Researcher: The target is a bacterial DUF1788 domain-containing protein: MVLTGNDFDPKAREEHLFTVLSSNRFLKMEGIGREVPFFINPYPPAVSTDMDQIREGLKRRLENLGIRIADVNLYDLSIGILHDRGIFDQVVENEGSFDKAELLETFQGVLDPAEHLIPAITRELADGDHRVLFLSGIGEVYPYIRAHSILNNLQSAVKAIPTLLFFPGTYTQTMANGASLVLFGREDLHDDKYYRAFNILYCQGDEQ

The starting design is a 75-residue minibinder: HIFKFWLLALLILYDLILNVIDDSEEGVLKDEAKAYFKQRLQKVVDDFNKERDDEDEKEIVKEIEEEILKAINRE

Predicted complex (target, then binder):
Amino acid sequence: MVLTGNDFDPKAREEHLFTVLSSNRFLKMEGIGREVPFFINPYPPAVSTDMDQIREGLKRRLENLGIRIADVNLYDLSIGILHDRGIFDQVVENEGSFDKAELLETFQGVLDPAEHLIPAITRELADGDHRVLFLSGIGEVYPYIRAHSILNNLQSAVKAIPTLLFFPGTYTQTMANGASLVLFGREDLHDDKYYRAFNILYCQGDEQ
Amino acid sequence: HIFKFWLLALLILYDLILNVIDDSEEGVLKDEAKAYFKQRLQKVVDDFNKERDDEDEKEIVKEIEEEILKAINRE
Repeated sequence: MVLTGNDFDPKAREEHLFTVLSSNRFLKMEGIGREVPFFINPYPPAVSTDMDQIREGLKRRLENLGIRIADVNLYDLSIGILHDRGIFDQVVENEGSFDKAELLETFQGVLDPAEHLIPAITRELADGDHRVLFLSGIGEVYPYIRAHSILNNLQSAVKAIPTLLFFPGTYTQTMANGASLVLFGREDLHDDKYYRAFNILYCQGDEQ
Repeated sequence: HIFKFWLLALLILYDLILNVIDDSEEGVLKDEAKAYFKQRLQKVVDDFNKERDDEDEKEIVKEIEEEILKAINRE
């Protein structure tokens, strides 16, 4: 059911996210102690169009309140990095001679989180007035960039504002496996173990 | 060089889809992932069409889109 999106209510999701993201509790990173301010918004992949509309609506509504959002799509960012580093000509000119393993190795090197992705994200934040970082597009960079890898590298570089990862899959918590990010809800894909993020669906707004 | 940017976007998307297929036990995309990747493909093609108005380029992009859709819809 979660994966198919049959029970997904876009209005309810947007209102929940707006309530949490506009709260002082969230924006001032209260109630997290010494944990990193990373939040997961898991959603059924089948409702990606609805989720993109929710994300755009949230940006507009939060900015109307003076809460500026840094909105980074990892696929778009990755294509930009590959283009700027001249990889396009190499890939196009050698497409027939590249095997899959060589292509994967090349992209993983050029898209190294510590060397390239995290610096690119911090450049997006350079003016210093953003209150929240949105990350999206994680499903379109598998397997070059894994969710746990980007979050682990981000935690040392971006602590001044909360980060919300839009994740097409589940953030699963079980006695046997602990907490994990399961892309597309597919246990047979390489499973990401990452338990330091908060599930935004269990977060609340300001107390009344 | 702008057209090369769009070709790179499409080639990377194609490779990413094939990697998800190759890593799966079933060797195909589930319906939920099909919808997800179709949305990204549509966005790339729509953005290309907004920025480019060359009929030869549009034909090349259409052919690549059709190949990607074949991979997405593989049974």

How does it sit?

Modeller: All structures and outcomes here are computed predictions and may not reflect real binding. The binder's first helix runs from target Phe88 past Ile79 and Tyr75 to Tyr142. A loop passes target Arg186 and Asp188, and the second helix lies against target Pro45, Ser48 and Glu140.

Researcher: Binder Tyr36, in the second helix, nestles among target Pro45, Pro168 and Phe184, hydrogen-bonding to Glu140 and the Gly139 backbone. What is the predicted effect of Tyr36→Phe on binding?

Modeller: Negative. No reliable pose emerges, but losing the hydroxyl and its hydrogen bonds is a plausible cause.

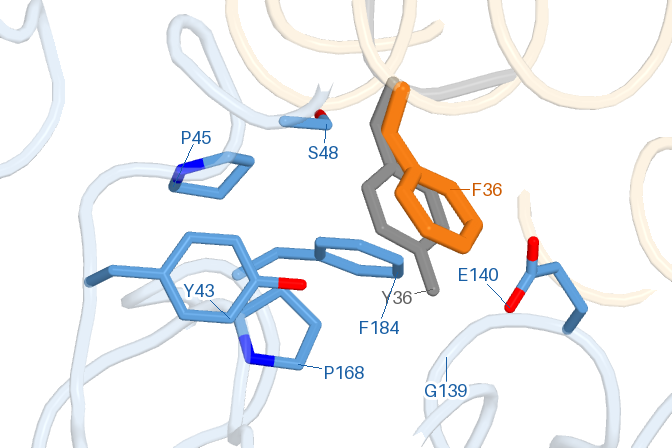
Tyr36→Phe is overlaid on the starting pose, with the old side chain gray, the new one orange, and target residues, including Gly139 and Glu140, blue. These views use one predicted model apiece and draw its polar contacts as dashes; the discussion ignores those that don't recur across predictions.

Researcher: Binder Asp23 ends the first helix and hydrogen-bonds to target Tyr142. How would you characterise Asp23→Trp?

Modeller: Impaired binding is predicted. The binder's placement is uncertain, so I can only suggest that tryptophan is too bulky here.

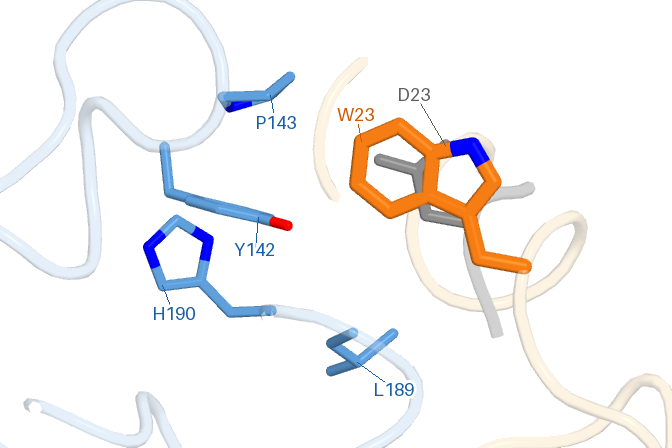
Asp23→Trp is shown beside target Tyr142, Leu189 and His190.

Researcher: In the binder's loop, Ser24 only grazes target Arg186, Asp188 and Leu189, while Lys30 rests against the similarly charged Arg186. Would Ser24→Tyr with Lys30→Asp be preferred over the start?

Modeller: Yes, it is predicted to bind far better and becomes the current lead. Tyr24 lies against target Arg186 and Leu189, and Asp30 forms a salt bridge with Arg186. Turning repulsion into attraction probably helps, as may the added packing, but this candidate cannot separate them.

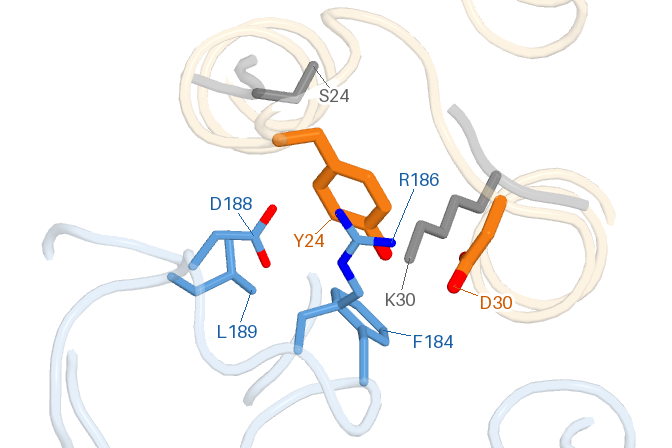
Ser24→Tyr and Lys30→Asp appear with target Arg186, Asp188 and Leu189.

Researcher: Binder Ala9, in the first helix, touches target Ile79 and hydrogen-bonds through its backbone to Tyr75. What effect is expected from Ala9→Lys?

Modeller: Positive, so the change is carried forward. Lysine keeps the backbone bond, lies along target Tyr75 and reaches Asp76. That new salt bridge likely contributes.

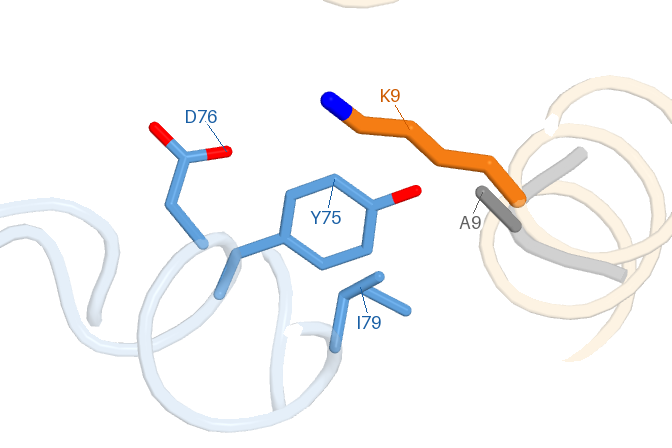
Ala9→Lys is shown with target Tyr75, Asp76 and Ile79.

Researcher: Binder Arg40, in the second helix, now pairs with target Asp52, hydrogen-bonds to Ser48 and touches Glu140. How does Arg40→Lys fare?

Modeller: Predicted binding is essentially unchanged, so arginine stays. Lysine bridges target Asp52 and Glu140, suggesting that either positive side chain suits this acidic patch.

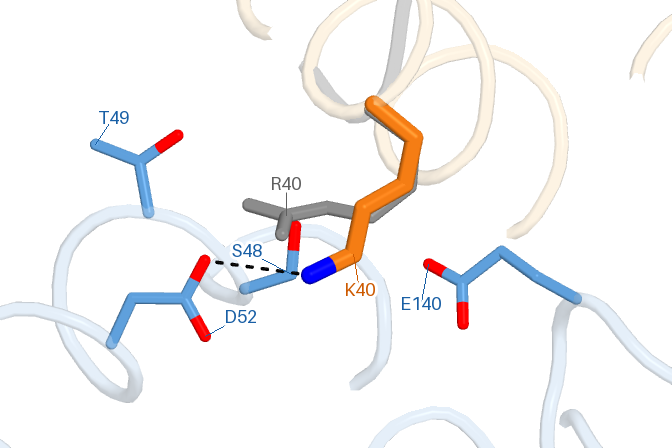
Arg40→Lys appears with target Ser48, Asp52 and Glu140.

Researcher: Binder Lys4, early in the first helix, contacts target Val92. Would Lys4→Phe be preferred over the current lead?

Modeller: No, neither is expected to bind better. The ring meets target Phe88, Val91 and Val92, but the extra hydrophobic contact brings no evident gain.

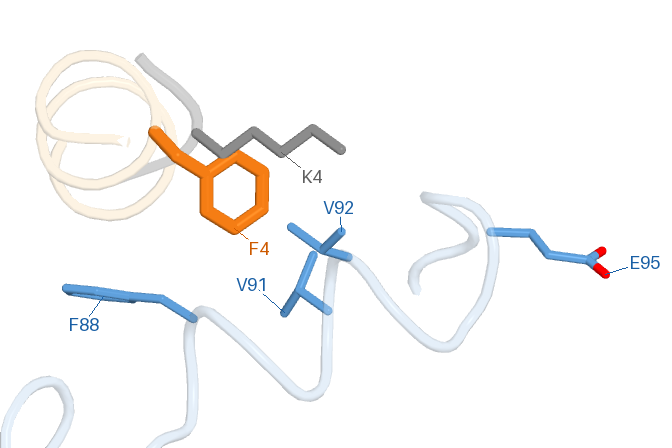
Lys4→Phe is shown beside target Phe88, Val91 and Val92.

Researcher: Binder Asn19, in the first helix, touches target Tyr142 and Pro143, while binder Tyr36 occupies its proline-lined pocket. What is the effect of Asn19→Gly with Tyr36→Leu?

Modeller: Strongly negative in the prediction, with no dependable pose. Glycine may loosen the helix and leucine may underfill the pocket, but neither can be blamed alone.

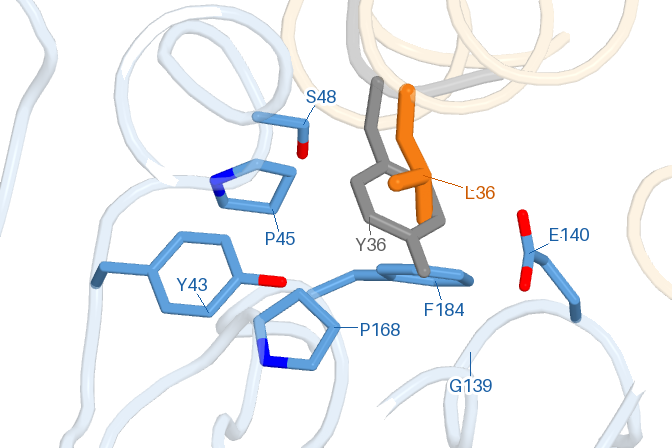
Tyr36→Leu appears among target Pro45, Pro168 and Phe184.

Researcher: Binder Ala35, in the second helix, rests on target Ala46. What is the outcome of Ala35→Phe?

Modeller: Weaker predicted binding. The ring finds no partner beyond target Ala46, while binder Gln39 and Arg40 lose hydrogen bonds around target Ser48. Its bulk may disturb those neighbours.

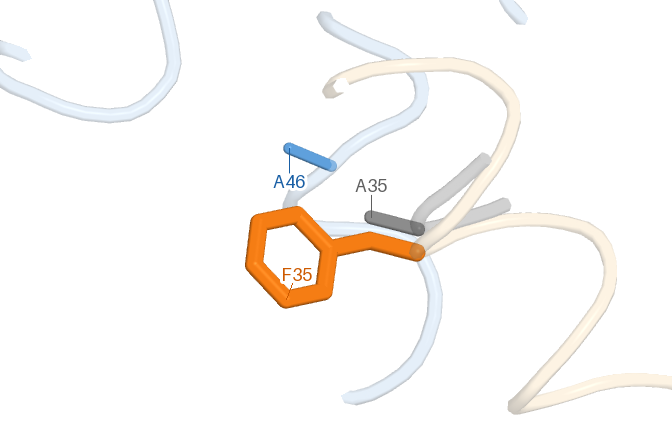
Ala35→Phe is shown with target Ala46.

Researcher: Binder Tyr36 contacts target Pro45, Ser48, Gly139, Glu140, Pro168 and Phe184. Would Tyr36→Val be preferred?

Modeller: No, the current lead is predicted to bind far better. Valine still touches target Pro45, Glu140 and Phe184 but misses the rest, and binder Lys9 loses its salt bridge. Valine seems too short to fill the pocket.

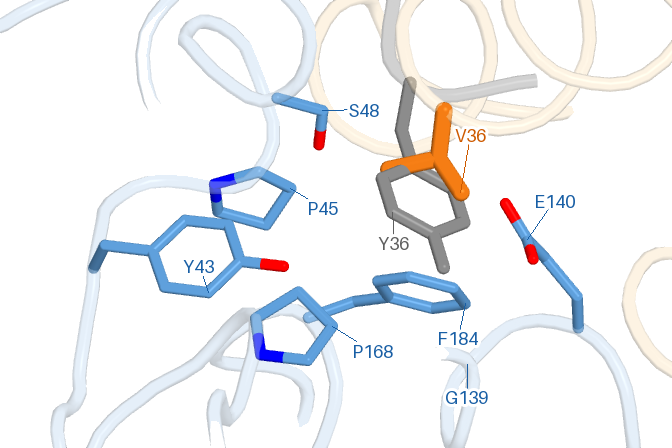
Tyr36→Val appears among target Pro45, Glu140, Pro168 and Phe184.

Researcher: Binder Asp23 hydrogen-bonds to target Tyr142 and His190, and binder Arg40 pairs with target Asp52. What is the predicted effect of Asp23→Ala with Arg40→Lys?

Modeller: Neutral, and neither is kept. Ala23 touches target Tyr142 and Leu189, and Lys40 pairs with target Glu140, while binder Asp30 loses its salt bridge. Asp23's hydrogen bonds look dispensable, though the changes could offset each other.

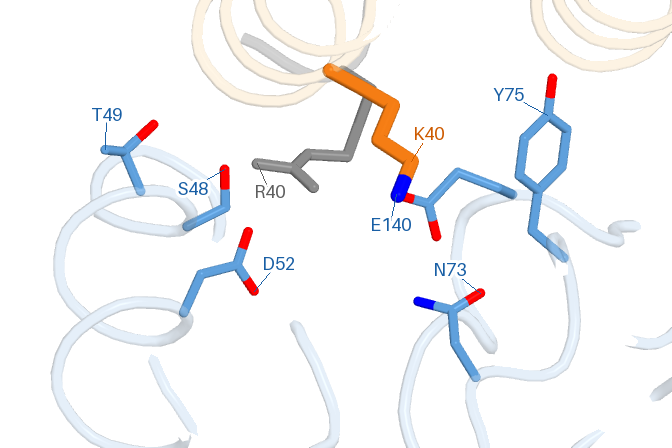
Arg40→Lys is shown near target Asp52, Tyr75 and Glu140.

Researcher: Binder Lys9 lies along target Tyr75 and pairs with Asp76. How would you describe Lys9→Arg?

Modeller: Modelled binding is about the same, so lysine stays. Arginine retains the salt bridge and backbone bond while leaning on target Ile79. The shared positive charge is probably what counts.

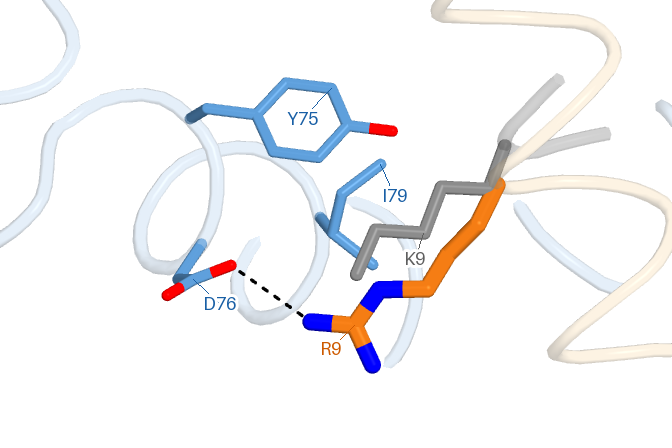
Lys9→Arg appears with target Tyr75, Asp76 and Ile79.

Researcher: Binder Asp30 pairs with target Arg186. Would Asp30→Gln be favoured?

Modeller: No, the current lead is expected to bind better. Glutamine hydrogen-bonds to target Arg186 but cannot form a salt bridge, and binder Glu25 loses contact with target Asp188. This suggests that negative charge is useful at position 30.

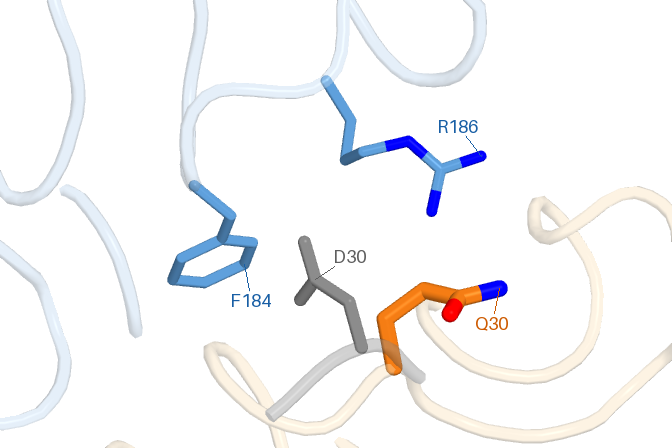
Asp30→Gln is shown beside target Phe184 and Arg186.

Researcher: Binder Leu16, in the first helix, touches target Tyr75, Phe107, Glu140, Val141 and Tyr144. What effect does Leu16→Thr have?

Modeller: A positive one on predicted binding, making this candidate the current lead. Threonine hydrogen-bonds to the target's Glu140 backbone and touches Val141 and Tyr142. Satisfying that backbone group may outweigh the lost hydrophobic contact, though binder Lys4 also gains a salt bridge with target Asp89.

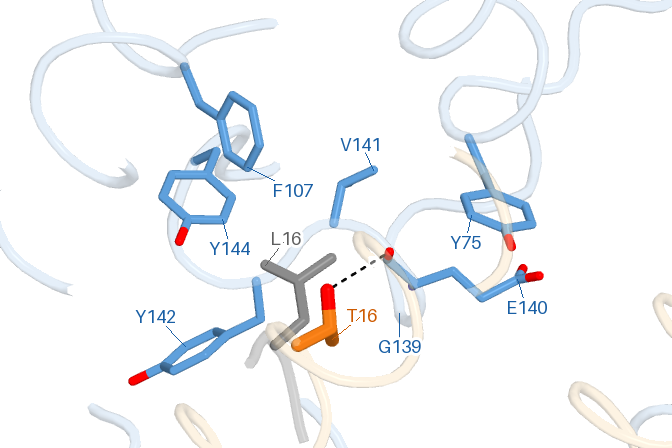
Leu16→Thr appears with target Glu140, Val141 and Tyr142.

Researcher: One helical turn along, binder Val20 contacts target Tyr142 and Phe184. Characterise Val20→Leu.

Modeller: Computed binding is effectively unchanged, so valine stays. Leucine also reaches target Leu189, but binder Thr16 loses contact with target Val141, perhaps an even trade.

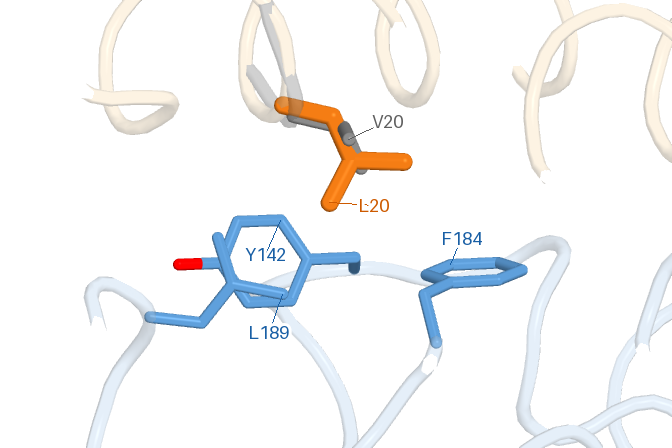
Val20→Leu is shown with target Tyr142, Phe184 and Leu189.

Researcher: In the current lead, binder Arg40 hydrogen-bonds to target Ser48 and Thr49 and pairs with Asp52. Would Arg40→Lys be preferred in this setting?

Modeller: No, neither has a predicted edge. Lysine gives up those hydrogen bonds but keeps the salt bridge, again pointing to charge as the main requirement.

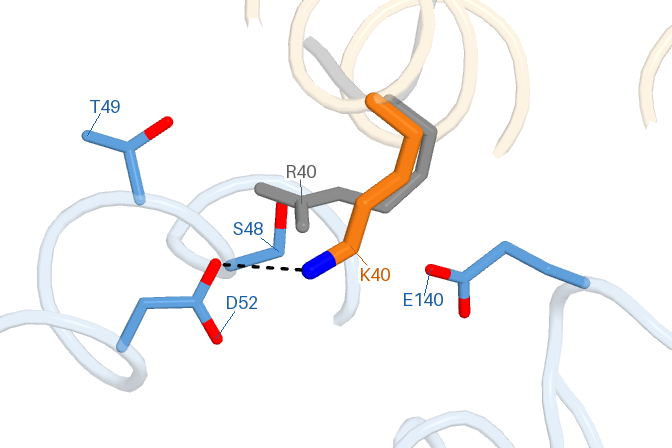
Arg40→Lys appears beside target Ser48, Thr49 and Asp52.

Researcher: Binder Phe5, in the first helix, rests on target Ile79. What is the expected effect of Phe5→Tyr?

Modeller: Neutral, so phenylalanine stays. Tyrosine keeps that contact and adds target His83, but either ring appears adequate.

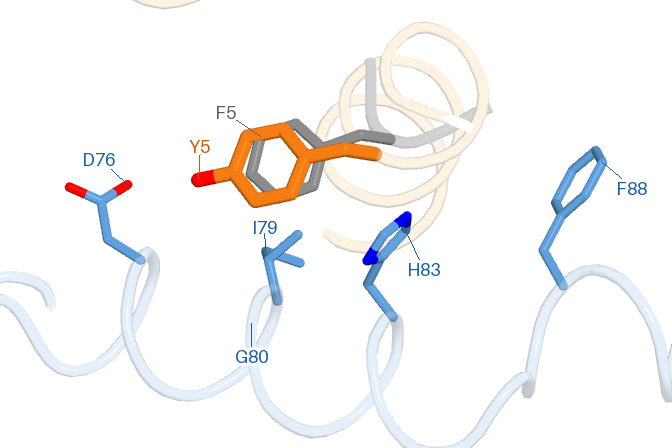
Phe5→Tyr is shown near target Ile79 and His83.

Researcher: Binder Tyr24 lies against target Arg186 and Leu189. How does Tyr24→Asn fare?

Modeller: Predicted binding is much the same, and tyrosine stays. Asparagine hydrogen-bonds to target Arg186, which may compensate for the lost packing.

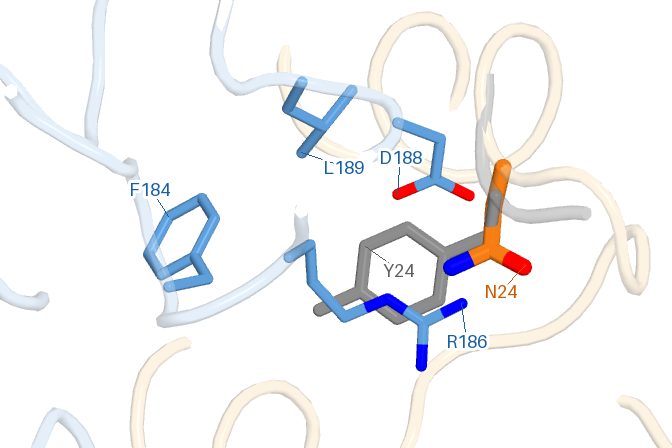
Tyr24→Asn appears with target Arg186, Asp188 and Leu189.

Researcher: Which candidate ranks best overall?

Modeller: The one carrying Ala9→Lys, Leu16→Thr, Ser24→Tyr and Lys30→Asp. It has a confidently modelled interface and is predicted to bind far better than the start: HIFKFWLLKLLILYDTILNVIDDYEEGVLDDEAKAYFKQRLQKVVDDFNKERDDEDEKEIVKEIEEEILKAINRE

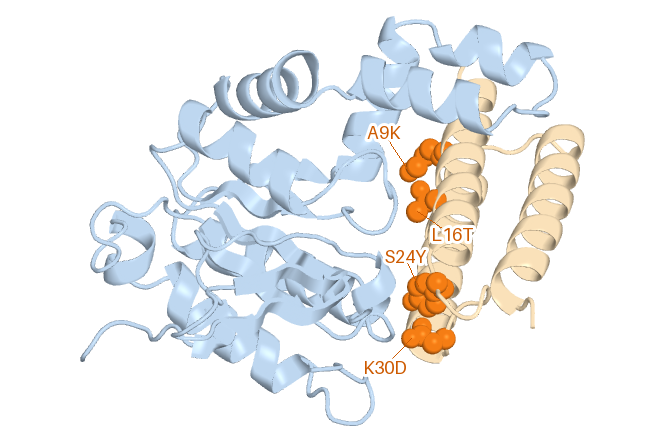
The whole final complex shows the target in pale blue and the binder in pale orange, with side chains that differ from the start as orange spheres.

Researcher: What does this target want from a binder?

Modeller: The predictions favour tyrosine at binder position 36, filling the pocket formed by target Pro45, Pro168 and Phe184. They also favour complementary charges: lysine or arginine at 9 for target Asp76, either at 40 for target Asp52, and aspartate at 30 for target Arg186. At 16, threonine is preferred to leucine, probably because it can bond to the target's backbone.

Hydrophobic residues on the first helix cover target Ile79, Leu82 and Phe107, although binder Leu8 and Ile12, which supply much of that contact, are untested. Binder positions 4, 5, 20 and 24 tolerate the alternatives discussed, and extra contacts there need not improve predicted binding.

The predictions argue against replacing binder Tyr36, even with phenylalanine, removing the negative charge at 30, or placing a bulky aromatic at 23 or 35.